# Design review of an antibody Fv against Tail component

Target, Tail component: MKAKELYKILSSTKIPCAYMIHTEKVSPPFLIYRGSGANNFKSDDEVYYTDYGYTIEYYFKEKDEEKEEAIEKVLNQNKIIWEKSEDVYIDSEKLFLIYYTI

Starting Fv, with heavy chain (HC) and light chain (LC) each numbered sequentially: VH: QVQLVQSGAEVKKPGSSVKVSCKASGGSFSTSIFSWVRQAPGQGLEYLGEVSPLIGTINYNKKFKGRVTITADKSTSTAYMELSSLRSEDTAVYYCARLPDIFKPPPLVKAYWGQGTMVTVSS VL: DVVMTQSPLSLPVTLGQPASISCRSSQSLLLPDGTTFLNWFQQRPGQSPRRLIYKVSNRASGVPDRFSGSGSGTDFTLKISRVEAEDVGVYYCMQHLEYPFTFGQGTKLEIK

Folding the sequences together gives this model.
Amino acid sequence: MKAKELYKILSSTKIPCAYMIHTEKVSPPFLIYRGSGANNFKSDDEVYYTDYGYTIEYYFKEKDEEKEEAIEKVLNQNKIIWEKSEDVYIDSEKLFLIYYTI
Amino acid sequence: QVQLVQSGAEVKKPGSSVKVSCKASGGSFSTSIFSWVRQAPGQGLEYLGEVSPLIGTINYNKKFKGRVTITADKSTSTAYMELSSLRSEDTAVYYCARLPDIFKPPPLVKAYWGQGTMVTVSS
Amino acid sequence: DVVMTQSPLSLPVTLGQPASISCRSSQSLLLPDGTTFLNWFQQRPGQSPRRLIYKVSNRASGVPDRFSGSGSGTDFTLKISRVEAEDVGVYYCMQHLEYPFTFGQGTKLEIK
Repeated sequence: MKAKELYKILSSTKIPCAYMIHTEKVSPPFLIYRGSGANNFKSDDEVYYTDYGYTIEYYFKEKDEEKEEAIEKVLNQNKIIWEKSEDVYIDSEKLFLIYYTI
Repeated sequence: QVQLVQSGAEVKKPGSSVKVSCKASGGSFSTSIFSWVRQAPGQGLEYLGEVSPLIGTINYNKKFKGRVTITADKSTSTAYMELSSLRSEDTAVYYCARLPDIFKPPPLVKAYWGQGTMVTVSS
Repeated sequence: DVVMTQSPLSLPVTLGQPASISCRSSQSLLLPDGTTFLNWFQQRPGQSPRRLIYKVSNRASGVPDRFSGSGSGTDFTLKISRVEAEDVGVYYCMQHLEYPFTFGQGTKLEIK
């Protein structure tokens, strides 16, 4: 999946979304997504083809399960397999983070 | 004031490994992205990969996957890049670069780069 | 991988004259929101690179206004309206959209 395709999918949630970083000030909640790793498939000590995935970072001040469900719904509708983190508190920013690995 | 200080120059033999450090000061380490770029003598710039200390995600250039290991240590505010199975073609200056903190969008300033670490691979 | 092709690779310029550097990508760098992830870097002799331009045409802070960037889609240009002695160095375009991020070959600017 290309970064521009994922942008369109995530933008449909109406949550402010940026690739890599927001270059202008934005208030929570917001999304950032970036490339994450190359997945290796290993068999018999050989490394097979790897592909780039993404991590979708959802930053929020107040828990809003409807926004989480909106993110998960657009991923499901586009047949994107995802894993969800626990809520992560960022003390320096007084914000929460949930990240999705796809 | 944001600053990146890299470890000193190294001379290595083929087949060995090198680990370059990049100590960050200023700004928030965990919320920044640290990228690694190299430059062979007289040549252009080449991206190796990057790490997000906050969530631990790493992205490698697949050209170097298997030989490059990128890590971050939040307790010392230090990012690392290790290159294994060194060859003479790996002789280069290795740079770390830091993106601005994601909660403080970049002012119109240059990206932050370390001073570079010369790695010479010779027999 | 996205291939970035710069031209010229060597650019001798008389002080005070304009300079122009071309960069072409092997695929569009445009996002649906109109954002284009194309950067320009300057590397002075013996120094680390520094960012000059981000998102095609935005000057980084501290970059003189004699530097400007333009272009769209796959074709991009960096211009220096009046070259000064401090502008000597190598200039790189970089795409920041598709992993792995890639640089052009570099354009060496010299004062003749």

All complexes described here were modeled, so structures and binding outcomes are predictions rather than measurements.

## The light-chain loops and CDR-H3

Trial 1 changed L to F at LC position 31, in CDR-L1, and was expected to enhance affinity. The leucine had rested against target K4 alone, whereas the phenylalanine also reached A3, Y7 and Y19. Its broad ring probably filled more of the space between the target's helix and Y19. This variant became the current lead.

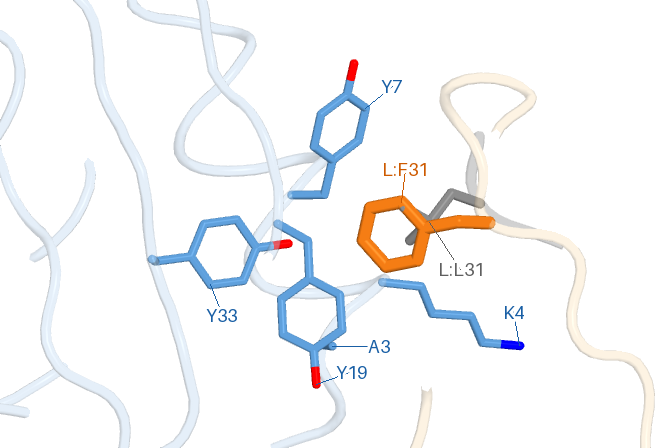
L to F at LC position 31, with the old side chain gray, the new one orange, and target A3, K4, Y7, Y19 and Y33 blue. The close-ups each come from a single predicted structure, whose polar contacts are dashed; the description keeps to bonds found in a majority of the models.

In trial 2, F to W at LC position 37, also in CDR-L1, was predicted to be harmful. Both rings lay against target Y19 and M20, so the larger one found no new partner, and LC Y99 lost its contact with target M20. Tryptophan may have crowded a patch that phenylalanine already filled. The substitution was dropped.

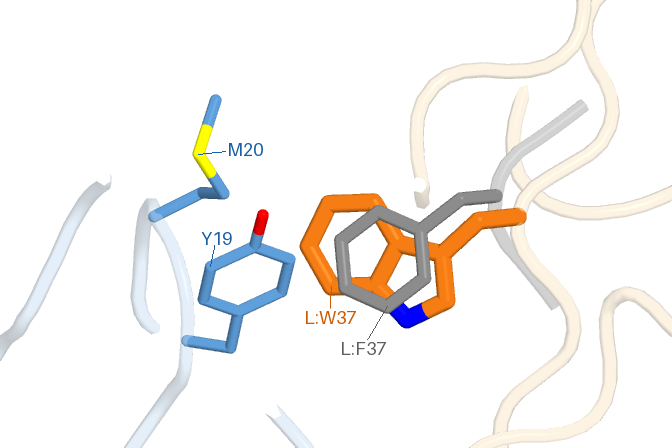
F to W at LC position 37, beside target Y19 and M20.

Trial 3, P to N at HC position 105 in CDR-H3, left predicted affinity about the same. The proline had run along target loop residues T23, E24 and K25, of which asparagine kept only K25. HC P107 picked up target T23, which may have compensated. The current lead kept its proline.

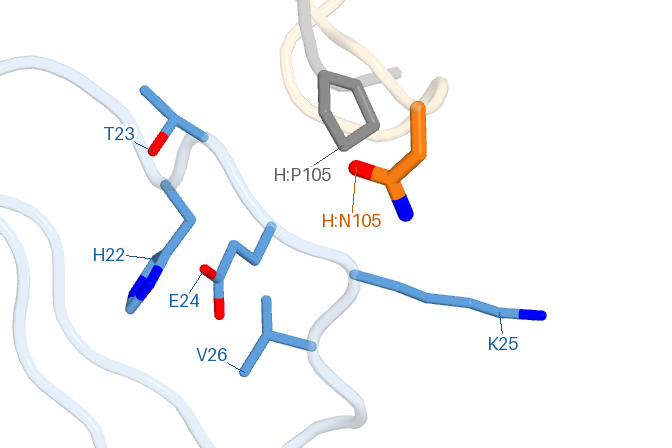
P to N at HC position 105, with target H22 through V26.

Substituting K to S at LC position 55, in CDR-L2, was predicted to be harmless in trial 4. The lysine had leaned on target T23, which the shorter serine only grazed, suggesting that this contact contributed little. The serine was not carried forward.

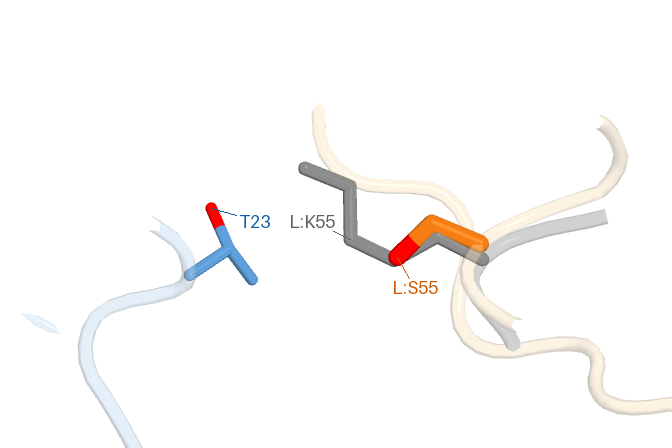
K to S at LC position 55, near target T23.

Trial 5 combined F to V at HC position 103, in CDR-H3, with F to W at LC position 37, and the pair was expected to reduce affinity. HC F103 had contacted target F30, Y59, I90, E93 and L95, a largely hydrophobic patch, but valine reached only E93 and L95. The tryptophan again met target Y19 and M20, and HC T57 lost target T55. Since the tryptophan had been unfavorable alone, any cost of the valine remained uncertain. Neither was kept.

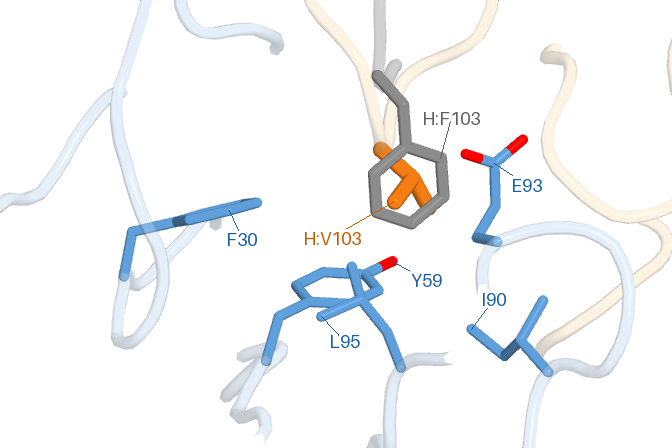
F to V at HC position 103, with target F30, Y59, I90, E93 and L95.

For trial 6, P to W at LC position 32 in CDR-L1 was predicted to be very harmful. Tryptophan retained the proline's contacts with target K4 and Y7 and added K8. Across the interface, HC N59 gained target G37, while HC I55 lost target L97 and HC T57 lost target S36. Trading a rigid proline for a bulky ring may have reshaped the loop and shifted the Fv, although the contacts did not explain so large a penalty. The proline stayed.

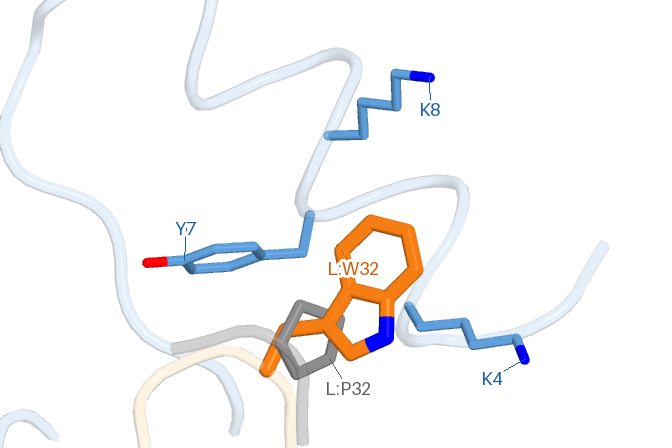
P to W at LC position 32, alongside target K4, Y7 and K8.

Trial 7 changed L to M at HC position 99, in CDR-H3, and was predicted to be neutral. Neither side chain made a lasting contact with the target, and the current lead was unchanged.

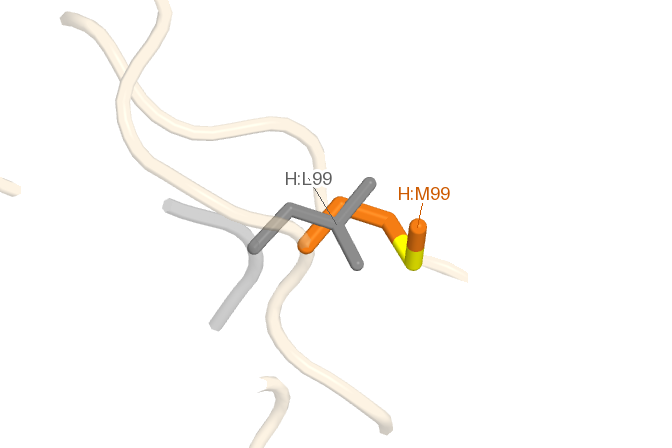
L to M at HC position 99, with no target residue close enough to draw.

## The heavy-chain loops

Trial 8 paired T to N at HC position 57, in CDR-H2, with P to Y at HC position 100, in CDR-H3; together they were predicted to be helpful. The threonine had sat against target S36 and T55, whereas asparagine formed a hydrogen bond to S36. Tyrosine settled against target I21, which the proline had scarcely reached, and HC I33 lost its contact with target R34. The polar bond, the added hydrophobic contact or both could have supplied the gain. Both substitutions entered the current lead.

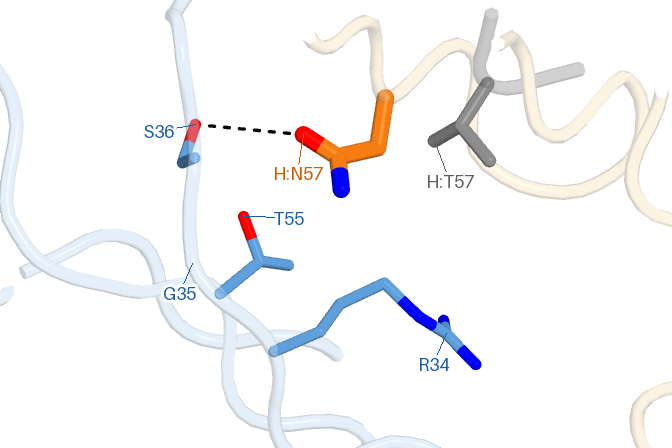
T to N at HC position 57, with target R34, G35, S36 and T55.

In trial 9, I to V at HC position 33, in CDR-H1, and P to D at HC position 105 were expected to make little difference to affinity. Valine, like isoleucine, only brushed target R34. Aspartate exchanged the proline's contacts with target T23 and E24 for one with K25, without forming a salt bridge. HC S28 gained a hydrogen bond to target S92 and HC Y60 met target A38, yet there was no net benefit, and neither substitution was retained.

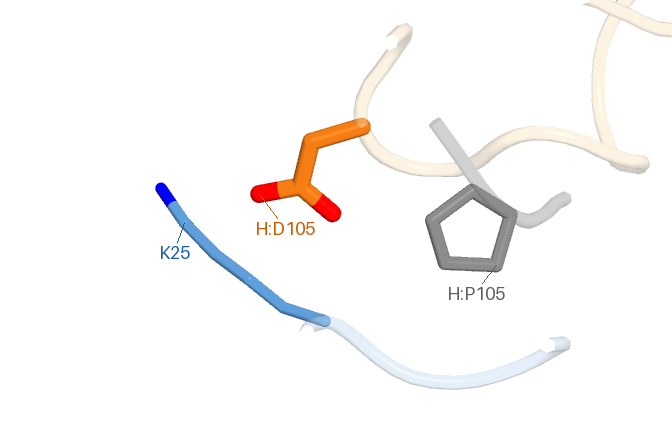
P to D at HC position 105 near target K25, with the old binder laid onto the new pose.

Trial 10 repeated L to M at HC position 99 on the updated lead, where it was predicted to be harmless. Both residues again lacked a stable target contact, and leucine remained.

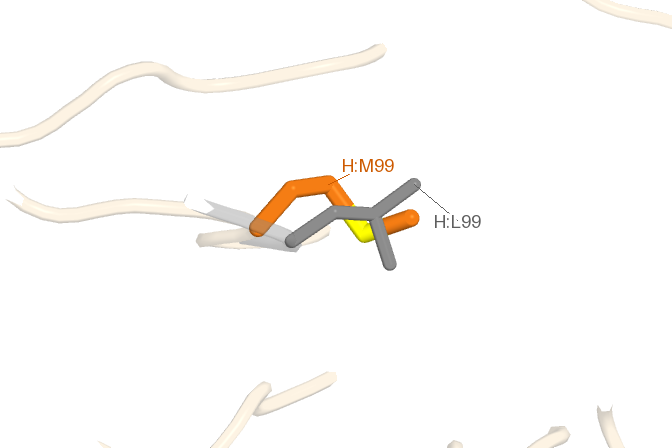
L to M at HC position 99, with no target residue within drawing range.

With S to L at HC position 52, in CDR-H2, trial 11 was expected to enhance affinity. Serine had made no consistent target contact, and leucine only skimmed target R34 and E57, but HC N57 now rested against R34. Such light contacts explained little, so the leucine may have acted indirectly by supporting its own loop. It joined the current lead.

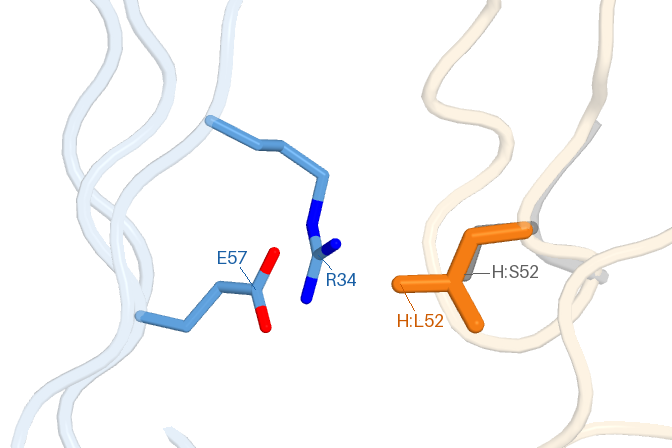
S to L at HC position 52, near target R34 and E57.

## The target's strands and the patch at Y19 and M20

Trial 12 introduced L to N at HC position 54, in CDR-H2, and F to R at LC position 31, a combination expected to reduce affinity sharply. The leucine had nestled against target Y59, I90 and L97, which asparagine hardly reached. Arginine replaced the phenylalanine's contacts with target A3, K4, Y7 and Y19 with a hydrogen bond to the Y19 backbone. HC N57 lost its hold on target S36, LC F37 traded target Y19 for I21 and T23, and LC P32 gained target A3. Lost hydrophobic packing was the likely cause, though the two sites could not be separated. The pair was discarded.

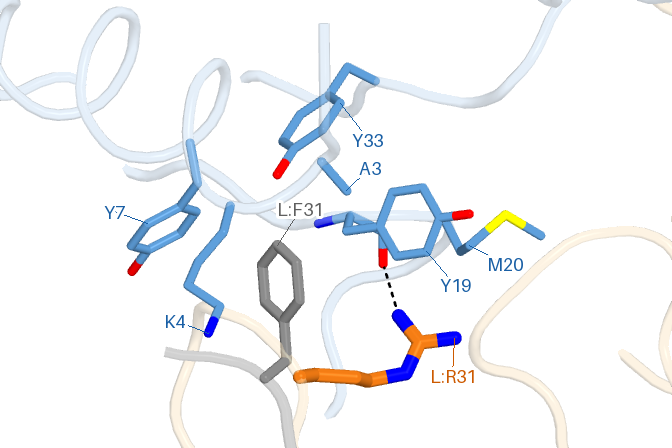
F to R at LC position 31, with target A3, K4, Y7, Y19, M20 and Y33.

In trial 13, F to Y at HC position 34, in CDR-H1, and H to D at LC position 96, in CDR-L3, were predicted to be neutral. Before and after, the HC residue had no steady target partner and the LC residue only grazed target M20. HC I102 gained target I32, while HC N57 lost its packing against target S36. The current lead stood.

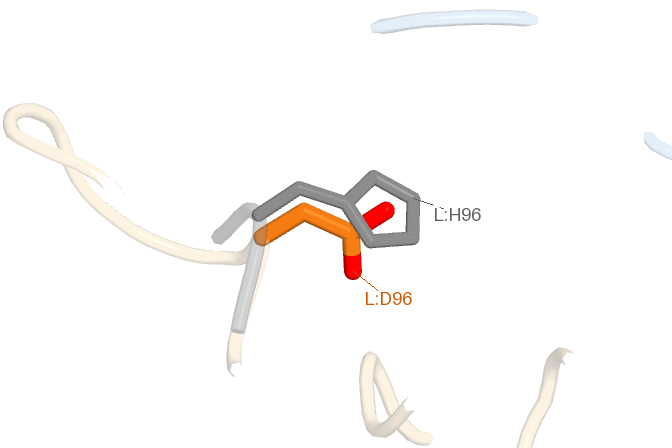
H to D at LC position 96, with no target residue near enough to show.

Trial 14, I to T at HC position 58 in CDR-H2, was expected to leave affinity essentially unchanged. Both residues formed a backbone-to-backbone hydrogen bond with target G37, which probably made the side chain secondary. HC I102 gained target F30 and I32, while HC N57 lost its contact with target R34 and its hydrogen bonds to G35 and S36. These shifts may have offset each other. Isoleucine was kept.

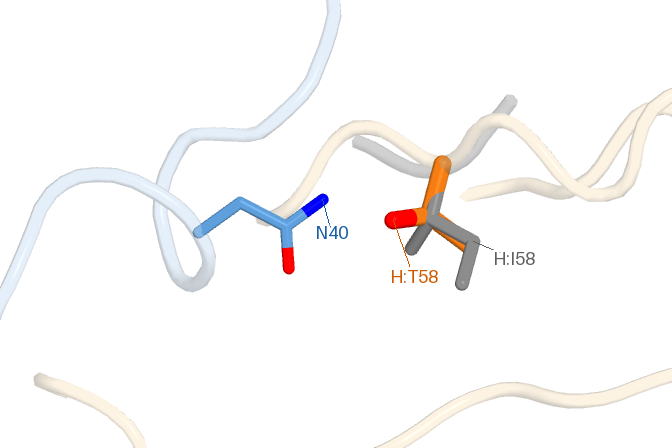
I to T at HC position 58, with target N40.

Trial 15 coupled L to D at HC position 52 with F to R at LC position 37 and was predicted to be harmful. Where leucine had skimmed target R34 and E57, aspartate formed a salt bridge with R34 but sat close to the like charge of E57. Arginine gave up the ring's packing against target Y19 and M20 for a hydrogen bond to the Y19 backbone. HC N57 lost target R34 and its bond to T55, HC F103 lost target I90, and LC H96 gained target M20. Repulsion, lost packing or both may have outweighed the new polar bonds. Neither substitution was adopted.

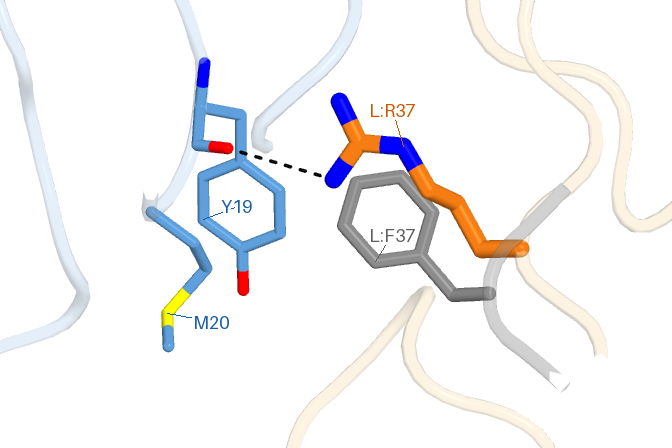
F to R at LC position 37, beside target Y19 and M20.

## The whole interface

The best design was the lead from trial 11, carrying L to F at LC position 31 and, in the HC, S to L at position 52, T to N at position 57 and P to Y at position 100. Its interface was modeled with confidence, and its predicted binding was far better than that of the starting Fv.

Final sequence: VH: QVQLVQSGAEVKKPGSSVKVSCKASGGSFSTSIFSWVRQAPGQGLEYLGEVLPLIGNINYNKKFKGRVTITADKSTSTAYMELSSLRSEDTAVYYCARLYDIFKPPPLVKAYWGQGTMVTVSS VL: DVVMTQSPLSLPVTLGQPASISCRSSQSLLFPDGTTFLNWFQQRPGQSPRRLIYKVSNRASGVPDRFSGSGSGTDFTLKISRVEAEDVGVYYCMQHLEYPFTFGQGTKLEIK

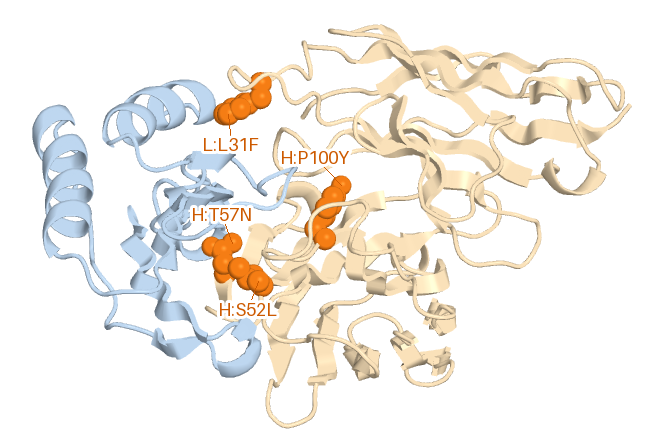
The whole final complex, with the target pale blue, the binder pale orange and the side chains that differ from the start as orange spheres.

The predictions favored well-fitted nonpolar side chains on two target patches. On one, aromatic LC F31 and F37 and compact LC P32 covered target A3, K4, Y7, Y19 and M20. On the other, HC L54 and F103 covered the surface around target Y59 and I90. Target G35 to G37 called for hydrogen bonds, supplied by HC N57, HC N59 and the backbone of HC I58. Leucine was preferred to serine at HC position 52, and HC N57 was favored jointly with HC Y100, whose ring lay against target I21. HC positions 58, 99 and 105 and LC position 55 tolerated the substitutions tried.

The predictions argued against tryptophan at LC position 37 and especially at LC position 32. On the weaker evidence of paired substitutions, they also discouraged arginine at LC positions 31 and 37, asparagine at HC position 54, and an acidic side chain at HC position 52, next to target E57.